Mutating a helical minibinder against a DUF5085 family protein

The target was a DUF5085 family protein from Bacilli, or possibly one domain of it: MKISFQNIQVEEKIAFQNVISQRKQVHYKKMDGAFQKFISIVVASGYHLKGPYFYSLNNAPIDEIVDIEMFIPIYENCFDTKNLATFNYHTYFEVGPVLKNSVTESFEKNTEQVYAELLATLEINDLEINTPFFHILPRDKAKYTYIYLGYTSNSLFLKDTEGERE

The starting binder was a three-helix design of 75 residues: DEEELEEALEELVKIVKKAKKKIKKIIEDGDDDDEEIQEALNELADAFQKFQDTFGSSFDFLAIIIALMRRLRRR

Modelled complex:
Amino acid sequence: MKISFQNIQVEEKIAFQNVISQRKQVHYKKMDGAFQKFISIVVASGYHLKGPYFYSLNNAPIDEIVDIEMFIPIYENCFDTKNLATFNYHTYFEVGPVLKNSVTESFEKNTEQVYAELLATLEINDLEINTPFFHILPRDKAKYTYIYLGYTSNSLFLKDTEGERE
Amino acid sequence: DEEELEEALEELVKIVKKAKKKIKKIIEDGDDDDEEIQEALNELADAFQKFQDTFGSSFDFLAIIIALMRRLRRR
Repeated sequence: MKISFQNIQVEEKIAFQNVISQRKQVHYKKMDGAFQKFISIVVASGYHLKGPYFYSLNNAPIDEIVDIEMFIPIYENCFDTKNLATFNYHTYFEVGPVLKNSVTESFEKNTEQVYAELLATLEINDLEINTPFFHILPRDKAKYTYIYLGYTSNSLFLKDTEGERE
Repeated sequence: DEEELEEALEELVKIVKKAKKKIKKIIEDGDDDDEEIQEALNELADAFQKFQDTFGSSFDFLAIIIALMRRLRRR
């Protein structure tokens, strides 16, 4: 391969160690507040943030409610989730291979364009979506948000089956 | 208005499939010129932009793009 729009890059993976995550259903206007609360709980629990901050968008929003998962790598190699029922700990987090692009100002409009171009790139190359979209914010230069989409080749083991997911 | 959006989505699906076919033909004809392929991709990007300008930058457009992908995947 590969045929892609000029600004789309292929990367082997995104990977982090010792990642805390929380998955929530929130109204899209409250996403920033939910993220701030997520981070504050991790810090108040005594953990040191390594970064970067990132999140996944896990559904197509129909009624302005988004199903997001928020992620933060920490320096510690453990996390006590006993009293934090919606929190998860990942010793190792990895998604790959991925397509990557970036968004600058006018985030809503430009994010939608990037999503469309990533999806079209997969279609043109006969590749399948394998992950939700991930948004990663660079720590020191918050001018860009990186958007990643994980993909897979068409499985040779999907013989002559109809869509198993229906 | 929902019917208008559905028709526009179907048109976007056709545009993506046409671009894919055009690009495959360029490669098949031995005209493996990156400039012709990039021009076809730029026309596709412009179609996405025009669609977005017509229906606005909103949460609804994101849902439509995901639905587009589902339709493209189904033969």

The site centred on a target helix running from about Glu108 to Ile124. Its middle offered a largely nonpolar surface of Tyr115, Ala116, Leu119 and Ala120, with Lys109 and Glu112 toward one end and Glu123 toward the other. Around it lay the target's N-terminal Ile3, Ser4 and Phe5, a loop carrying Ala60 and Pro61, and a stretch from Asp126 to Phe133.

The binder's first helix met the Glu123 end of this site. Its second ran from the target's N-terminus across the central helix, and its third lay along that helix and the Pro61 loop. All structures and binding effects described here were computed rather than measured. Each variant was made from, and compared with, the best design up to that point, called the parent.

The first variant, p.Leu41Asn + p.Ile66Leu, was predicted to be very harmful. In the parent, binder Leu41 rested against target Ser4 and Phe5, and binder Ile66 against target Ala60. The variant could not be placed reliably on the target, so its contacts were unknown. A polar amide is plausibly a poor substitute for leucine beside a phenylalanine ring, but the effects of the two mutations could not be separated.

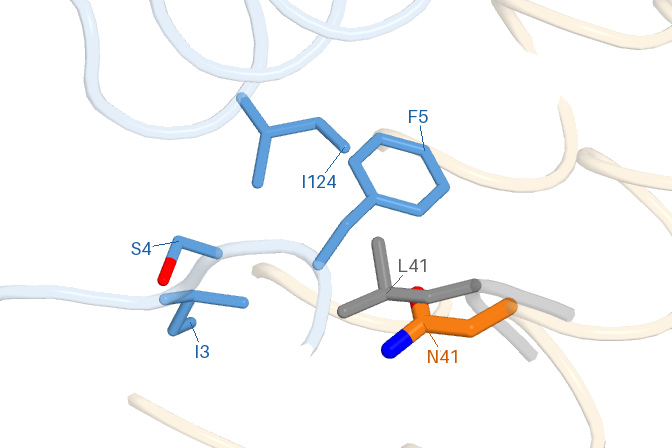
Binder p.Leu41Asn is overlaid on the parent's pose near target Ile3, Ser4, Phe5 and Ile124, with the old side chain in gray, the new one in orange and target residues in blue. Only one of the repeated predictions is pictured each time, with dashes for its possible hydrogen bonds; the text goes by what most predictions agree on, which may be fewer bonds.

The mutation p.Ile37Leu, in the second helix, was computed to be very harmful. Binder Ile37 had only grazed target Ile3, whereas the leucine made fuller contact with it. The contacts did not explain the result, which showed that more contact need not mean a better design.

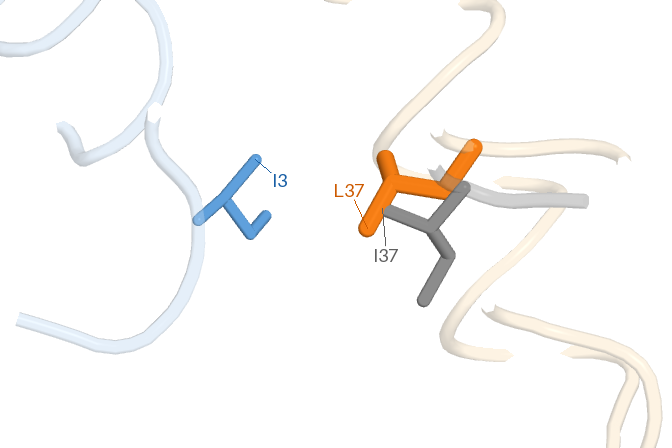
Binder p.Ile37Leu is shown beside target Ile3.

For p.Phe48His + p.Phe61Trp, the predicted effect was severely harmful. Binder Phe48 had covered target Ala116, Glu117 and Ala120, while binder Phe61 lay against target Glu112. No trustworthy model of the new complex emerged. Alanines leave a shallow surface suited to a nonpolar ring, so the smaller, more polar histidine may have fitted badly, although the bulk of the tryptophan could also have been responsible.

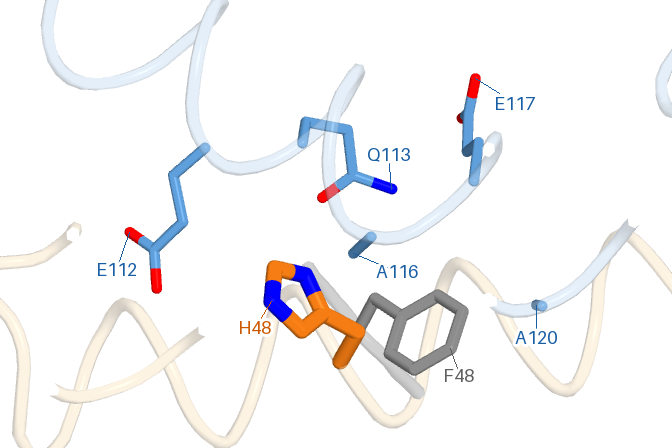
Binder p.Phe48His is shown with target Glu112, Gln113, Ala116, Glu117 and Ala120.

The pair p.Val16Lys + p.Leu72Lys was predicted to be highly harmful. Both binder positions faced target Glu123, with Val16 brushing it from the first helix and Leu72 leaning on it from the third. Lysines might seem natural partners for a glutamate, yet the variant had no dependable binding position. One possibility is that the new charges fell in partly buried places, where shedding water costs more than a salt bridge repays.

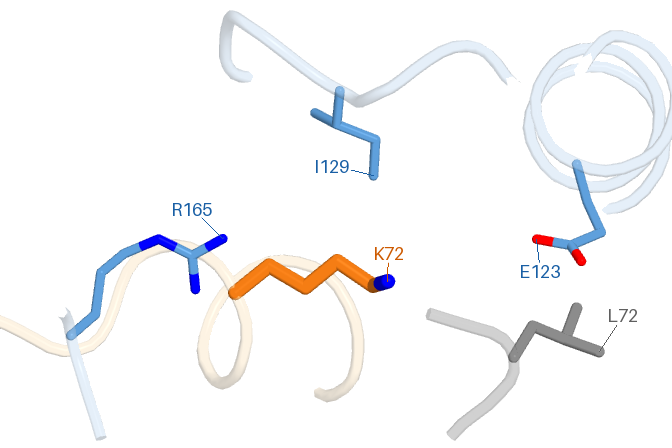
Binder p.Leu72Lys is overlaid on the parent's pose near target Glu123, Ile129 and Arg165.

In the third helix, p.Leu62His was predicted to be helpful. Binder Leu62 had made nonpolar contact with target Pro61 and Tyr115. The histidine stayed against Tyr115 and also reached target Glu112, forming a hydrogen bond with it. Its ring probably suited this border between aromatic and charged surface because it could both pack and donate a hydrogen bond. Elsewhere, binder Val16 and Leu68 gained contact with target Ala120 and Leu119, respectively, while binder Ala45 left target Phe5. This variant became the parent.

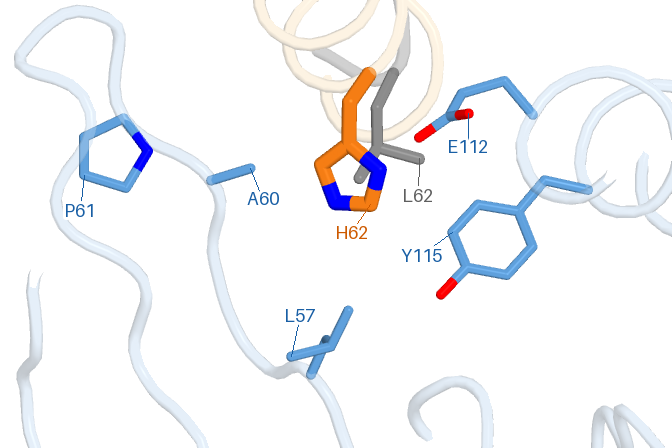
Binder p.Leu62His is shown among target Leu57, Ala60, Pro61, Glu112 and Tyr115.

The variant p.Lys20Met + p.Arg75Gln came out as very harmful in the prediction. Binder Lys20 had formed salt bridges with target Glu123 and Asp126, hydrogen-bonded to the Glu123 backbone and lain against Glu123 and Ile124. Binder Arg75, at the C-terminus, had no consistent partner on the target. The variant's placement was too uncertain to read. Methionine can mimic lysine's hydrocarbon stem but not its charged tip, making position 20 the likelier cause, though it was not tested alone.

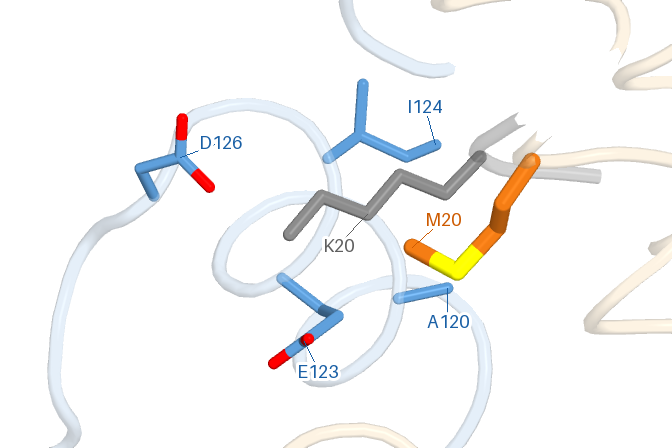
Binder p.Lys20Met is shown with target Ala120, Glu123, Ile124 and Asp126.

With p.Gln52Leu, the computed effect was harmful. In this parent, binder Gln52 sat lightly against target Lys109, Glu112 and Gln113. The leucine pressed more closely on Glu112 and Gln113, but binder Phe59 lost its contacts with target Tyr28, Pro61 and Glu64. A nonpolar contact with polar neighbours apparently did not make up for the loss of that aromatic anchor.

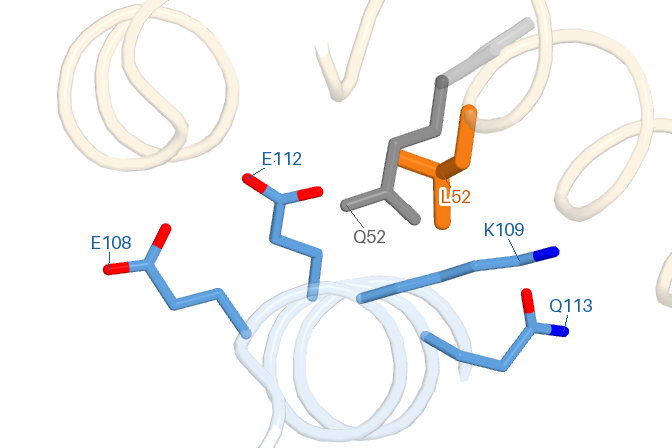
Binder p.Gln52Leu is shown near target Glu108, Lys109, Glu112 and Gln113.

The isomer swap p.Leu72Ile was predicted to be harmful. Either side chain touched target Leu119 and Glu123, so the visible differences lay farther along the third helix: binder Phe59 parted from target Pro61, and binder His62 lost its hydrogen bond to target Glu112. Isoleucine branches closer to the backbone than leucine does, which may have altered how the helix was seated.

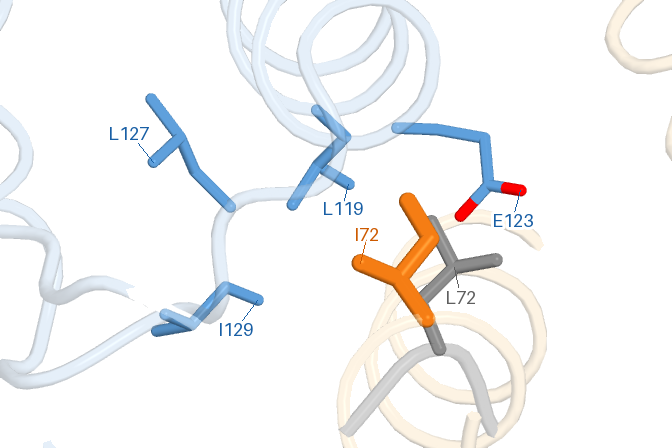
Binder p.Leu72Ile is shown with target Leu119, Glu123, Leu127 and Ile129.

Together, p.Phe61Tyr + p.Arg74Lys were predicted to be helpful. Binder Tyr61 lay against target Glu112 as the phenylalanine had, and neither residue at binder position 74 made lasting contact with the target. The new feature was a hydrogen bond from binder Arg73 to the backbone of target Asn130. The tyrosine hydroxyl may have suited its polar surroundings, or the lysine may have let the binder's tail settle differently. Neither could be credited alone, and both were carried forward with His62.

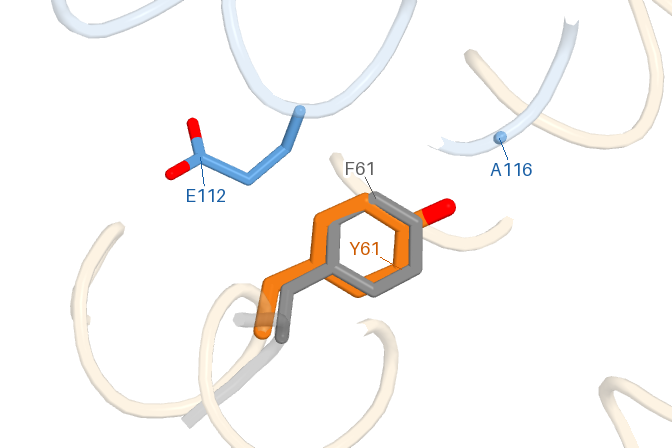
Binder p.Phe61Tyr is shown beside target Glu112 and Ala116.

The combination p.Ser58His + p.Ile66Val was modelled as very harmful. Binder Ser58 had skimmed target Glu108 and Glu112, but the histidine found no regular partner. Binder Ile66 had reached target Ala60 and Phe133, while the shorter valine kept only Ala60. The whole binder shifted, losing its Gln38 hydrogen bond and Leu41 contact with target Ser4, as well as its Phe59 contact with target Tyr28. An underfilled space at position 66 was a reasonable explanation, although the histidine may have contributed.

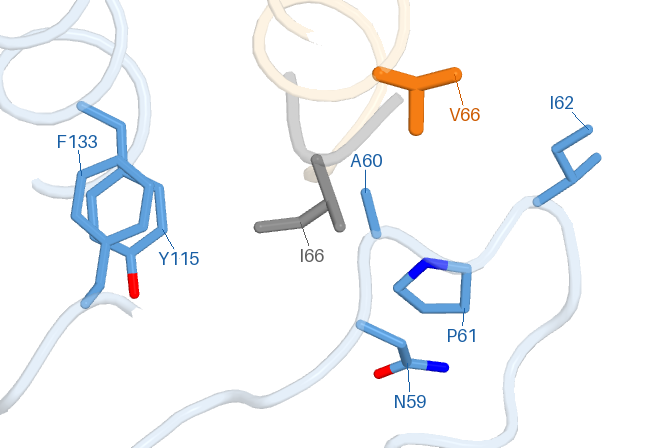
Binder p.Ile66Val is shown with target Asn59, Ala60, Pro61, Tyr115 and Phe133.

The single mutation p.Ile66Met was predicted to be helpful. Methionine kept the isoleucine's contacts with target Ala60 and Phe133 and extended to target Leu57 and Pro61. Binder Gln52 also gained contact with target Lys109. A long, flexible, unbranched side chain probably filled this nonpolar recess better. That reading fitted the earlier leucine and valine variants, though each had carried a second mutation. Met66 joined the parent.

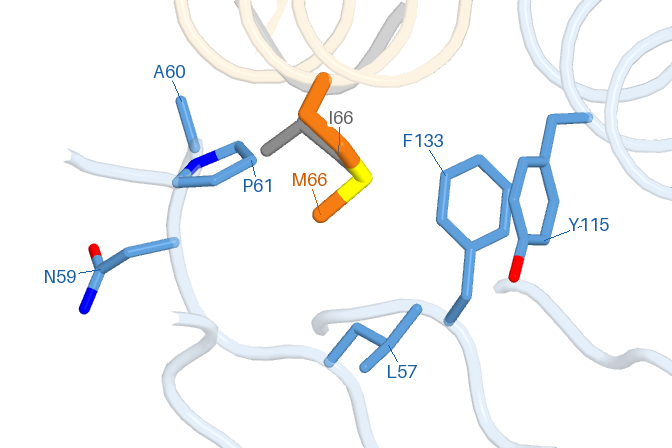
Binder p.Ile66Met is shown among target Leu57, Ala60, Pro61, Tyr115 and Phe133.

Just beyond the third helix, p.Arg73Pro was predicted to be strongly harmful. Binder Arg73 had stretched along target Ile129 and Thr131 and hydrogen-bonded to the Asn130 backbone, whereas the proline touched only target Glu123. Binder Ile37 picked up target Ile3, but binder Val16 lost target Ala120 and binder Met66 lost target Pro61. Proline is short, donates no hydrogen bond and restricts the backbone, any of which could have mattered here.

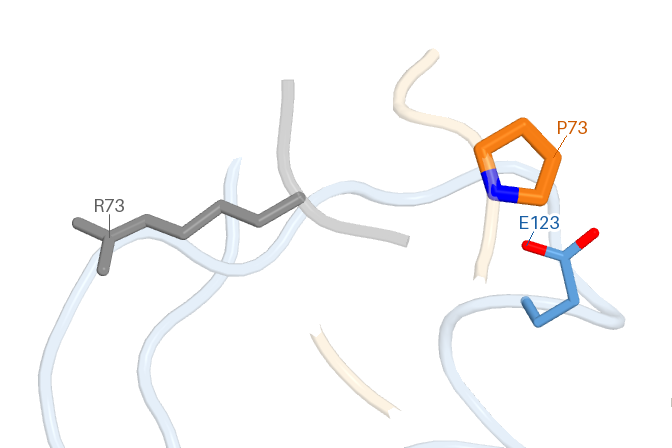
Binder p.Arg73Pro is shown near target Glu123, with the parent overlaid on the variant's pose.

The prediction for p.Ile23Ser + p.Ala45Tyr was that it would be very harmful. Binder Ile23 had nestled against target Ile3 and Ile124. The serine kept Ile3 but traded its packing with Ile124 for a hydrogen bond to that residue's backbone. Binder Ala45 had hydrogen-bonded through its own backbone to target Gln113, while the tyrosine instead lay against target Gln113 and Glu117. Binder Ala19, Ile37 and Gln52 gained interactions, but binder Val16 left target Ala120 and Glu123, and binder Lys20 lost its hydrogen bond to the Glu123 backbone. Removing bulk from one helix while adding it to another may have unsettled the fit.

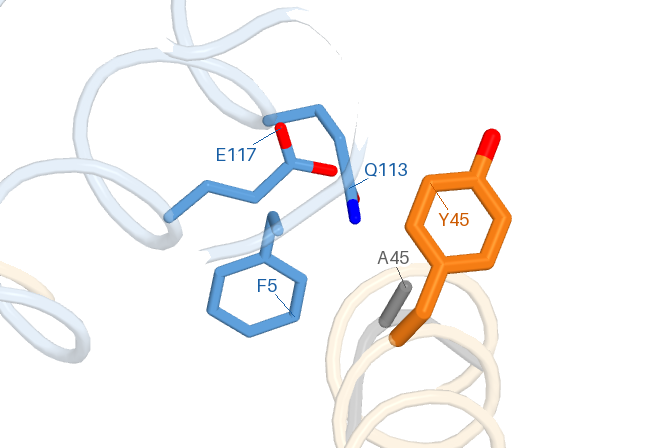
Binder p.Ala45Tyr is shown with target Phe5, Gln113 and Glu117.

The variant p.Ala45Leu + p.Met69Asn was computed to be harmful. Binder Leu45 retained the backbone hydrogen bond to target Gln113 and added contact with target Phe5 and Glu117. Binder Met69 had spanned target Leu119, Ile129 and Phe133, and the asparagine no longer reached Ile129. Binder Met66, Leu72 and Arg73 made new interactions, while binder Leu41 lost target Ser4 and binder Phe48 lost target Glu117. A short amide in a hydrophobic patch was a plausible liability, as was crowding by the larger residue at position 45.

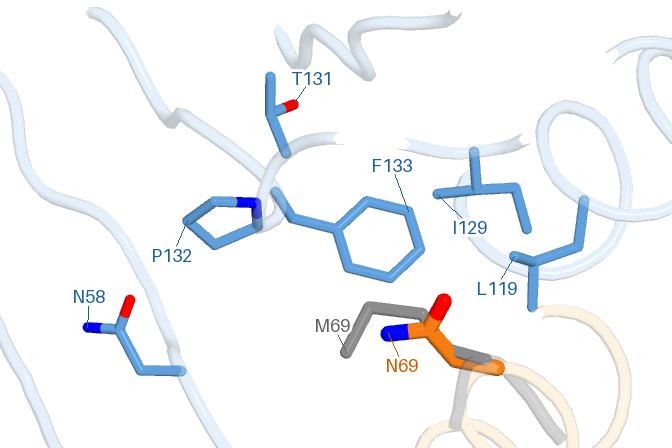
Binder p.Met69Asn is shown among target Asn58, Leu119, Ile129, Thr131, Pro132 and Phe133.

On its own, p.Leu72His was predicted to be harmful. The histidine preserved the leucine's contacts with target Glu123 and Ile129 and added a hydrogen bond to Glu123. At the opposite end of the site, however, target Lys109 lost its packing and backbone hydrogen bond with binder Gln52 and its salt bridge with binder Asp53. As with isoleucine here, the losses were distant, suggesting that the shape of binder residue 72 influenced how the whole design sat.

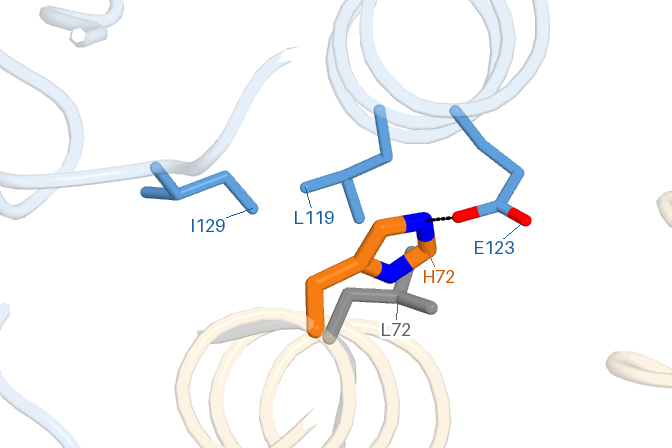
Binder p.Leu72His is shown with target Leu119, Glu123 and Ile129.

The best design overall carried p.Phe61Tyr + p.Leu62His + p.Ile66Met + p.Arg74Lys. It was predicted to be far better than the starting binder, and its interface was modelled with confidence.

Its sequence was: DEEELEEALEELVKIVKKAKKKIKKIIEDGDDDDEEIQEALNELADAFQKFQDTFGSSFDYHAIIMALMRRLRKR

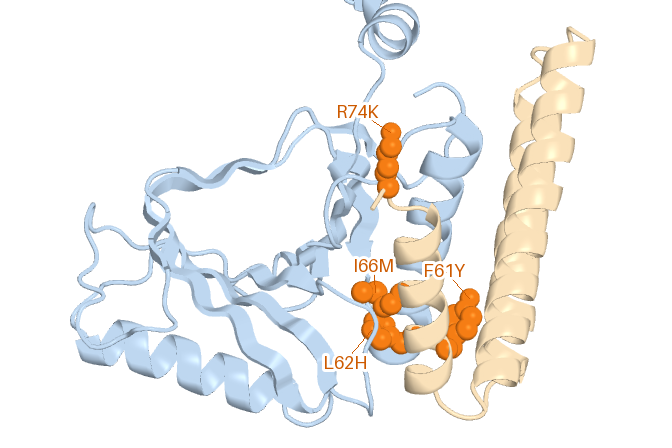
The whole final complex is shown with the target in pale blue, the binder in pale orange and the side chains that differ from the start as orange spheres.

Taken together, the predictions favored a binder with a well-fitted nonpolar centre. Binder Ile23, Ile27, Leu41 and Leu44 covered the target's Ile3 and Phe5 patch, and binder Phe48 and Ile65 covered the central target helix. Long, flexible methionines at binder positions 66 and 69 reached the surface around target Phe133, while binder Phe59 held the region around target Tyr28 and Pro61. At binder position 72, leucine was preferred to every replacement tried.

Around that centre, the predictions favored polar groups with specific partners: binder His62 and the aromatic Tyr61 at target Glu112, binder Lys20 and Lys24 at the acidic patch of target Glu123 and Asp126, binder Gln52 and Asp53 at target Lys109, and binder Arg73 at the backbone of target Asn130. They disfavored leucine at binder positions 37 and 52 and proline at 73. Less certainly, because the evidence came from paired mutations, they argued against smaller or more polar residues at 23, 41, 48, 66 and 69, extra bulk at 45, and loss of the charge at 20. A new local contact seldom helped when established contacts elsewhere were given up for it.